Student: The target is the arginine repressor from Weissella.

Target sequence: MPSKKQQRQALILDIIANETVNSQDGLMRALNDAGVQVTQATVSRDLNELRLVRQLNQQGELTYQSLDTDVDDEHFQVNPSQTRLITSIEVIEFMIVVKTANSNGNRVAALIDEANFEQIVGTLAGHDTIFVMTHSAEEAKIVSQQMQSWL

Starting binder: SYLEKFLKYYDDFKGPYELLKNDEEEFRKRYRFKKVEEELLEKYKKFFSKVFEEELEEYLKKNQ

Folding the sequences together gives this model.
């Protein structure tokens, strides 16, 4: 039998697919109407685990959408510059310093992780700064050159 | 110089560095470095020790 968490997350996907929900409060209300009481922290964690973000659809409506529903996982590419999130990129040895707009560090770091660069060992995200760690200065150069195309 | 480039990011990186130096297991868990070889983490420690303990100290002496 699916866990309570699995059942809740499946319900979230159903709600998003069948309703226009554009806020965590709206999602909490829809879950409550379906008989599932949750905290905002739980809903926030669920949205993050399901990789759901708010984006404008073709009708100009703000909706929750999956980051990778229509992409090839092997060739998934992050485009952080679509929202002007990345402002600069600098290489320091094996490390790439990525500056972001206003407190978007965790969001951009998550998007970089989803791009699946094999050279990236890990990321350290602050408020507006991400330290992208690689194995060597040569790998950092390779990754940074690819990331430059996002600006 | 590495130090000049790194100084403007010092406040953002000091916390992660102290964790890496003092509690490597927690660093691996918190920053998703769980599957990283020990040799690579030692390379990181050596680099940041040079920046934070050698180059920064020299900079502060020159700018007193």
């Amino acid at each position: 039998m699916p866990s309570k968490k699995q059942q809740r997350q499946a319900l979230i996907l159903d709600i998003i697919a069948n309703e226009t929900v554009n806020s965590q409060d709206g999602l909490m209300r829809a879950l409550n109407d379906a008989g599932v009481q949750v905290t905002q922290a739980t809903v926030s964690r669920d949205l993050n685990e399901l990789r759901l973000v708010r984006q404008l659809n073709q009708q100009g409506e703000l909706t929750y959408q999956s980051l990778d529903t229509d992409v090839d996982d092997e060739h998934f590419q992050v485009n952080p510059s679509q929202t002007r999130l990345i402002t600069s990129i600098e290489v320091i040895e094996f490390m790439i310093v990525v500056k972001t707009a206003n407190s978007n560090g965790n969001r951009v770091a998550a998007l970089i992780d989803e791009a699946n660069f094999e050279q990236i060992v890990g990321t350290l995200a602050g408020h507006d700064t991400i330290f992208v760690m690689t194995h060597s200065a040569e790998e950092a150069k390779i990754v940074s050159q690819q990331m430059q195309s996002w600006l | 110089s590495y130090l000049e480039k790194f100084l403007k990011y010092y406040d953002d990186f000091k916390g992660p560095y102290e964790l890496l130096k003092n509690d490597e297991e927690e660093f691996r868990k918190r920053y998703r470095f769980k599957k990283v070889e020990e040799e690579l983490l030692e390379k990181y420690k050596k680099f940041f020790s040079k920046v934070f303990e050698e180059e920064l100290e020299e900079y502060l002496k020159k700018n007193q």

The structures and all changes in binding are predictions, not measurements. What does Y2D/R32K/Y44I do?

Tutor: Predicted binding is about the same, so the start remains the reference, the best design so far. Binder Ile44 keeps tyrosine's packing against target Phe94 and Met133 but drops its hydrogen bond to the Thr134 backbone. Binder Lys32 loses the salt bridge to target Asp113, and Asp2 puts a like charge beside target Glu93. The pose shifts, and a new salt bridge from binder Asp12 to target Lys99 may compensate.

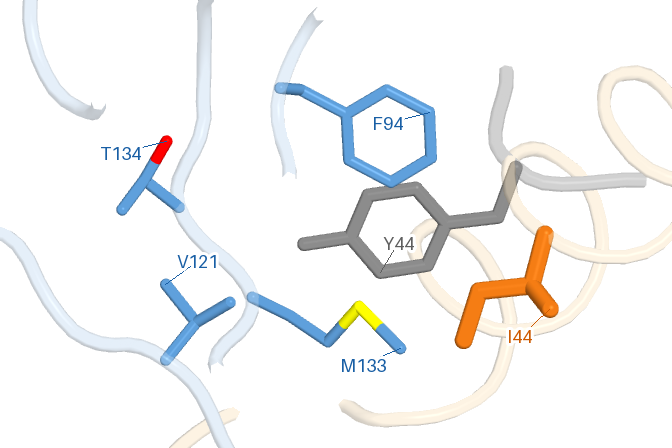
Y44I beside target Phe94, Met133 and Thr134, with the old side chain gray, the new one orange and target residues blue. Throughout, dashed lines are the polar contacts of just the one model drawn; only those that persist from model to model count as bonds in the text.

Student: And Y31F/F33L/Y44F?

Tutor: It is a comparable predicted binder, and the reference stays. Binder Leu33 only grazes target Val121 and Gly122, but Phe31 spreads from target Leu124 onto Gly122, Thr123 and Met133, perhaps covering for the lost ring. Binder Phe44 keeps its nonpolar contacts without the hydroxyl.

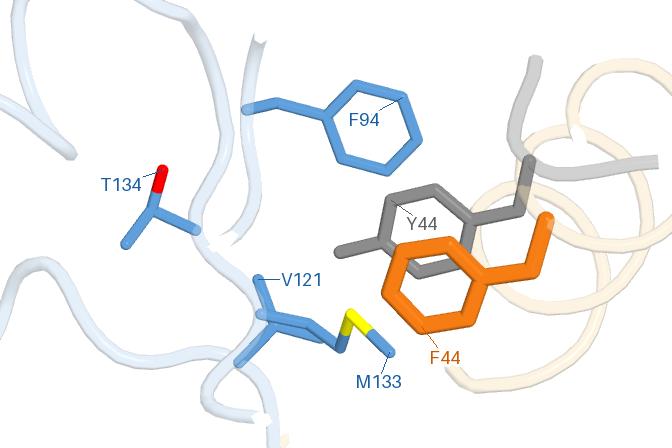
Y44F beside target Phe94, Met133 and Thr134.

Student: What about K8H/F27L/R32Y/K43H?

Tutor: That is a much poorer predicted binder, with no reliable pose. The swaps remove the binder's salt-bridge partners for target Glu90 and Asp113, and alter side chains that lay against Leu124 and Phe94. Any of these could matter.

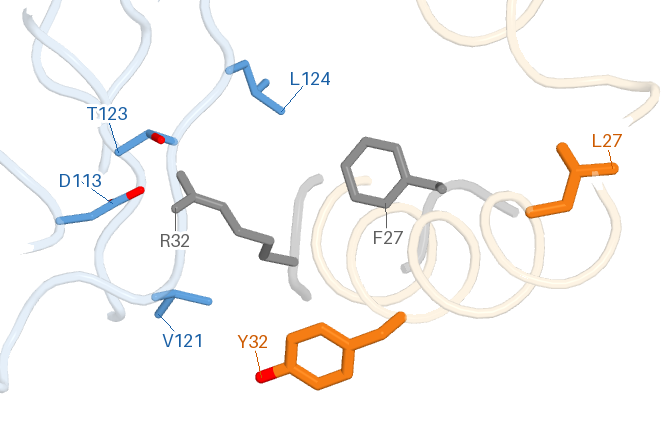
R32Y/F27L laid onto the earlier pose, near target Asp113 and Leu124.

Student: How does Y2Q/L40P/F48L fare?

Tutor: It is a poorer predicted binder. Binder Phe48 rested on target Phe94, Met95 and Met133, whereas the smaller leucine makes no lasting contact. Binder Pro40 loses leucine's contact with target His135 and may also strain the third helix. Binder Gln2 still hydrogen-bonds to target Glu93, through that residue's backbone.

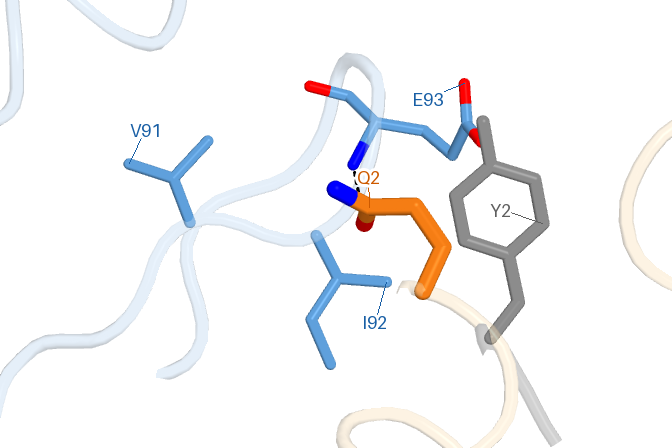
Y2Q beside target Val91, Ile92 and Glu93.

Student: And Y2I/R32L/F33Y/F48D?

Tutor: This makes a far poorer predicted binder, which cannot be placed with confidence. Binder Asp48 would bring a charge to the greasy patch that phenylalanine covered, a plausible cost, though the trial does not isolate it.

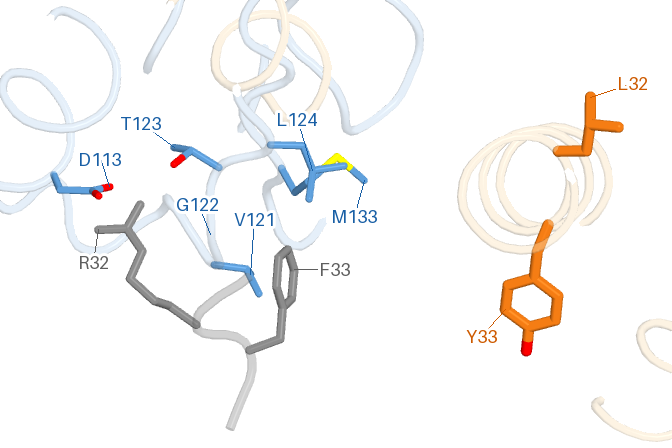
F33Y/R32L laid onto the earlier pose, near target Asp113, Val121 and Leu124.

Student: What comes of Y2N/F13I/Y44V/F48Y?

Tutor: Another much poorer predicted binder without a dependable pose. Binder Phe13, Tyr44 and Phe48 together covered target Phe94, Met95, Leu124, Phe131 and Met133. Removing two rings and adding a hydroxyl to the third probably spoils that fit.

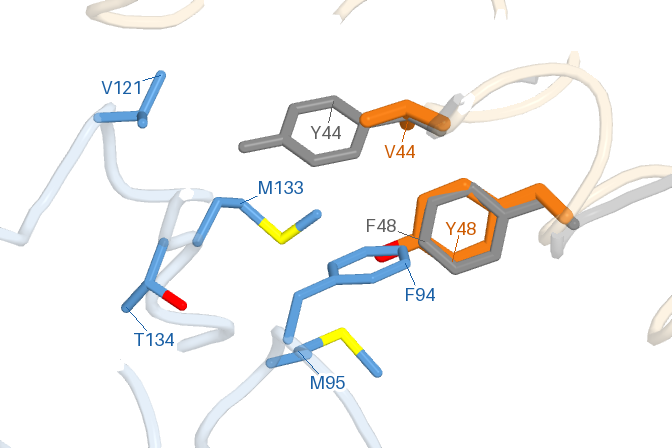
Y44V/F48Y laid onto the earlier pose, near target Phe94, Met95 and Met133.

Student: And Y2E/G15P/E37S?

Tutor: It is a poorer predicted binder. Binder Glu2 stays against target Glu93, and positions 15 and 37 have no steady contact before or after. Proline may distort the first helix, which would fit binder Phe6 losing target Met95 and Phe13 losing target Leu124.

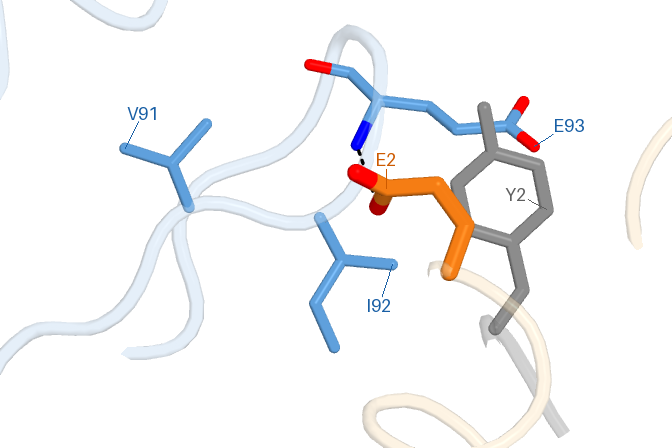
Y2E beside target Val91, Ile92 and Glu93.

Student: What about L3I/P16N/R32G/K46E?

Tutor: This is a better predicted binder and becomes the reference. Binder Gly32 gives up arginine's bonds to target Asp113 and Thr123, Asn16 only brushes the target, and positions 3 and 46 stay clear of it. With gains and losses elsewhere, the contacts do not explain the result. Replacing a helical proline or loosening the loop might help.

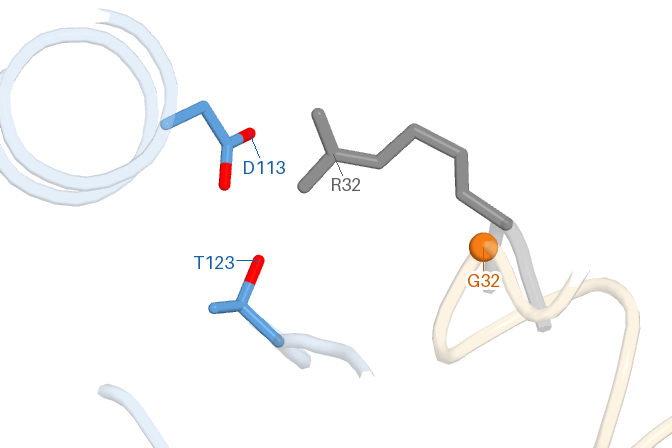
R32G beside target Asp113 and Thr123.

Student: From that reference, what does Y2E/F6L/Y9D/R30I do?

Tutor: It gives a far poorer predicted binder, in a different pose. Binder Tyr9 hydrogen-bonded to target Glu90 and lay against Ile92 and Val97. The aspartate instead meets target His127, close to the like charge of Asp128. The other swapped residues make no steady contact.

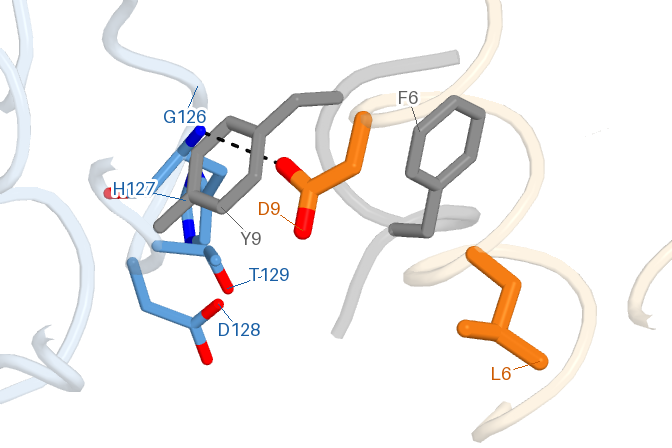
Y9D/F6L near target His127 and Asp128, with the old binder laid onto the new pose.

Student: And F6L/K8P/R30I?

Tutor: That is a poorer predicted binder. Binder Leu6 and Ile30 turn glancing contacts into packing on target Ile92 and Leu124, respectively. However, target Glu90 loses both its salt bridge with binder Lys8 and its hydrogen bond with Tyr9, which may outweigh those gains.

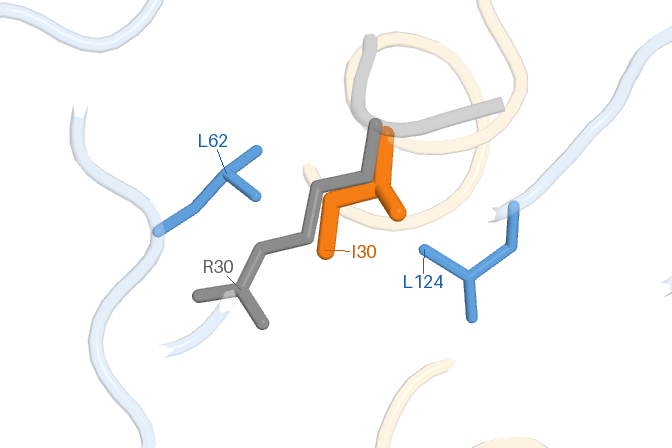
R30I near target Leu62 and Leu124, with the old binder laid onto the new pose.

Student: How about Y2E/F6L/E53D?

Tutor: It is a better predicted binder, and these swaps carry forward. The pose shifts, and binder Leu6 settles against target Ile92, Met95 and Phe131, where phenylalanine only skimmed the first two. Binder Lys5 takes over the salt bridge to target Glu90 from Lys8. Binder Glu2 hardly touches the target, and Asp53 stays clear. Leucine's shape may suit this patch, but F6L also appeared in two poorer trials, so context matters.

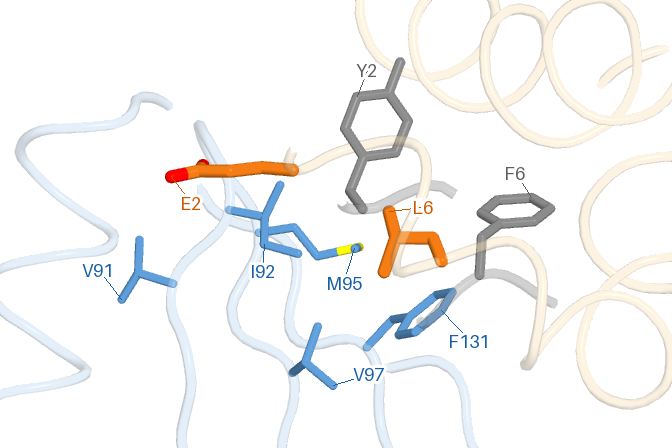
F6L/Y2E near target Ile92, Met95 and Phe131, with the old binder laid onto the new pose.

Student: And L7V/K8P/K35P/K45R?

Tutor: The result is a better predicted binder and the new reference. None of these positions has a steady target contact before or after, so contacts offer no explanation. Binder Pro35 might stiffen the loop. K8P may be tolerable now because Lys8 had already given up its salt bridge.

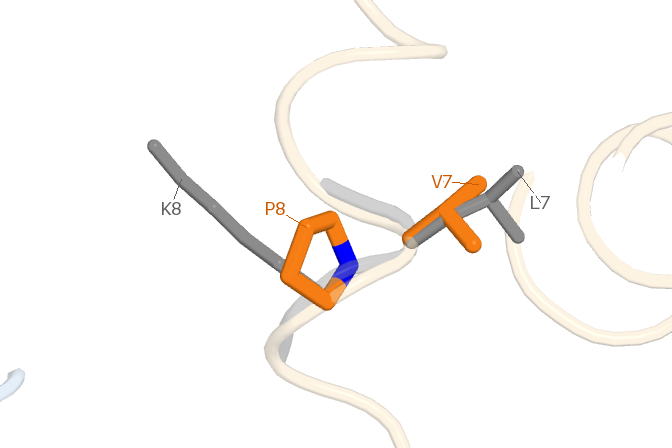
L7V/K8P, with no target residue near enough to draw.

Student: What does E2N/G15E/G32R/S49K do?

Tutor: It makes a much poorer predicted binder. Binder Arg32 recovers the salt bridge to target Asp113, but Leu6 leaves target Met95 and Phe131, and Phe13 trades target Leu124 for Met95. The other swaps make little or no contact. The salt bridge apparently cannot offset the disturbed packing.

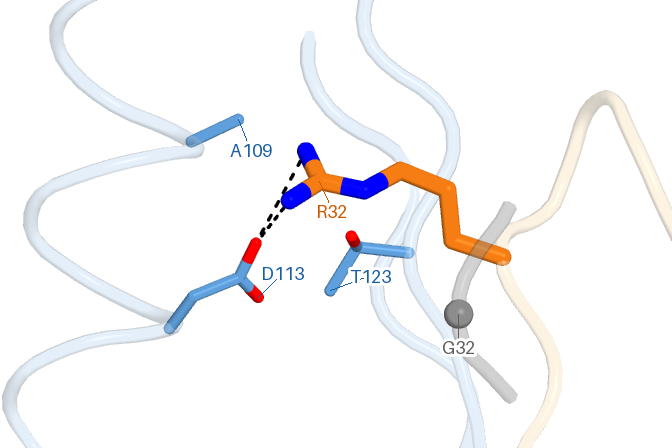
G32R beside target Ala109, Asp113 and Thr123.

Student: And K5H/Y31Q/Y44S?

Tutor: That is a far poorer predicted binder. Binder His5 has only a hydrogen bond to target Glu90 in place of the salt bridge. Binder Ser44 still touches target Phe94 and Met133 but loses Val121 and Thr134, while Gln31 stays on target Leu124. These polar side chains probably cover a nonpolar surface less well than rings.

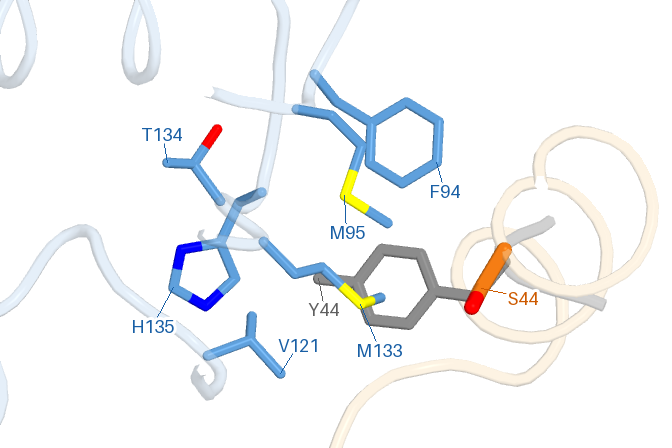
Y44S beside target Phe94, Val121, Met133 and Thr134.

Student: What about E2S/F13Y/K34R/Y44H?

Tutor: It is a much poorer predicted binder, and its pose is uncertain. Binder Phe13 sat against target Leu124, Ala125, Gly126, Thr129 and Phe131, where a hydroxyl may not fit. Binder Lys34 hydrogen-bonded to the target backbone at Phe117 and Ile120, which arginine might not reproduce. Position 44 also becomes more polar.

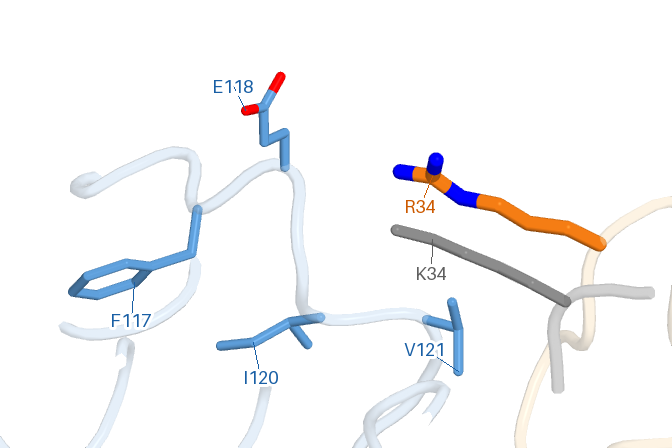
K34R beside target Phe117, Ile120 and Val121.

Student: And D12S/K34M/V36M/Y44I?

Tutor: This too is a far poorer predicted binder with no trustworthy pose. Binder Met34 lacks lysine's amino group for bonding to backbone carbonyls, and Ser12 may lose aspartate's hold on target His127. Y44I was tolerated in an earlier design, which points tentatively to the other swaps or the combination.

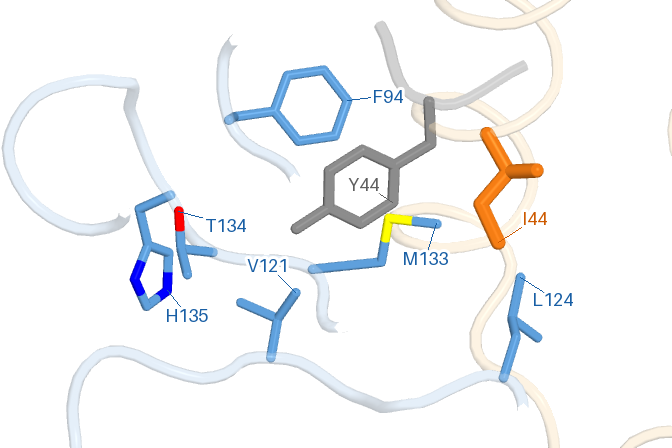
Y44I beside target Phe94, Val121 and Met133.

Student: How does E4F/Y9D/N16A/E46K fare?

Tutor: It is a poorer predicted binder. Binder Tyr9 lay across target Lys99, Thr129 and Phe131, whereas aspartate reaches only His127. Binder Lys5 also loses its salt bridge, and Leu6 changes partners. Binder Ala16 keeps the contact with target Leu124, and positions 4 and 46 remain off the interface.

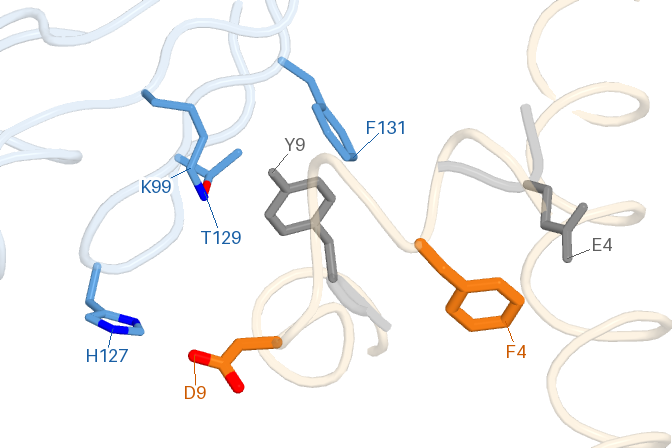
Y9D/E4F with target Lys99, His127, Thr129 and Phe131.

Student: And Y9E/F13M/G32D/F47Q?

Tutor: That gives a much poorer predicted binder, without a reliable placement. Three interface rings go at once, including binder Phe47, which covered target Ile92 through Met95. Lost packing is a likely cause, and the added acids may be repelled by nearby target carboxylates.

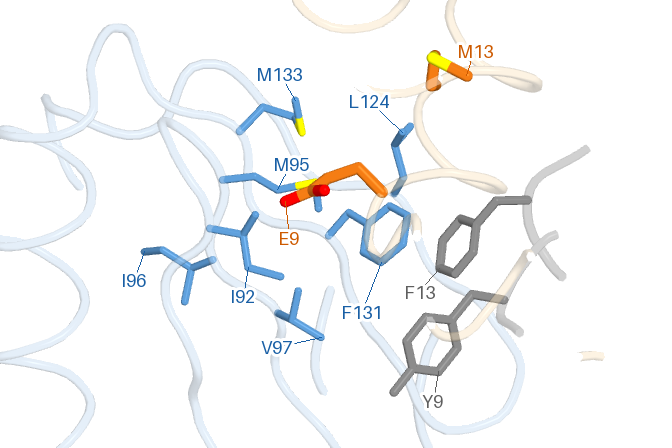
F13M/Y9E laid onto the earlier pose, near target Ile92, Met95, Leu124 and Phe131.

Student: Which design comes out best?

Tutor: The one carrying L3I/P16N/R32G/K46E, Y2E/F6L/E53D and L7V/K8P/K35P/K45R. It is a far better predicted binder than the start, with a confidently modelled interface.

Final binder: SEIEKLVPYYDDFKGNYELLKNDEEEFRKRYGFKPVEEELLEKYREFFSKVFDEELEEYLKKNQ

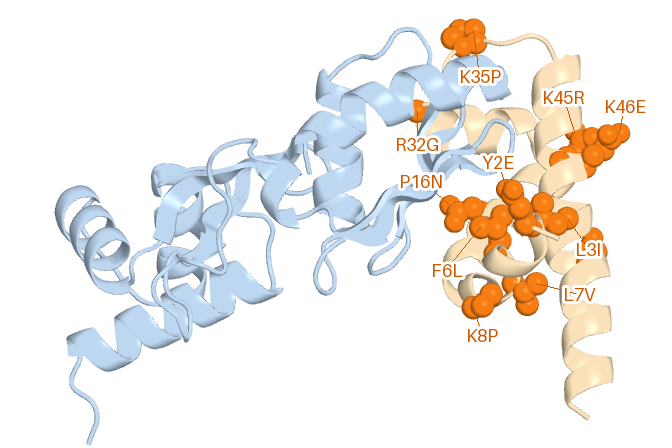
The final complex, with the target pale blue, the binder pale orange and side chains that differ from the start as orange spheres.

Student: So what does this target want from a binder?

Tutor: The predictions favor nonpolar cover over target Ile92, Phe94, Met95, Val121, Leu124, Phe131 and Met133. The binder supplies it with Leu6 and the rings of Tyr9, Phe13, Phe27, Tyr31, Phe33, Tyr44, Phe47 and Phe48. Around that core, they favor binder Lys5 pairing with target Glu90, and binder Asp12 and Lys34 hydrogen-bonding to the target backbone. A salt bridge to target Asp113 appears dispensable.

Swaps always came in groups, so single-position rules are inferences. Every trial altering binder Tyr9, Phe13, Lys34 or Phe48 gives a poorer predicted binder, while position 44 can accept phenylalanine or, in one setting, isoleucine. The predictions argue against acids at binder positions 9 and 48, small polar residues in place of interface rings, and helical prolines that displace a working contact.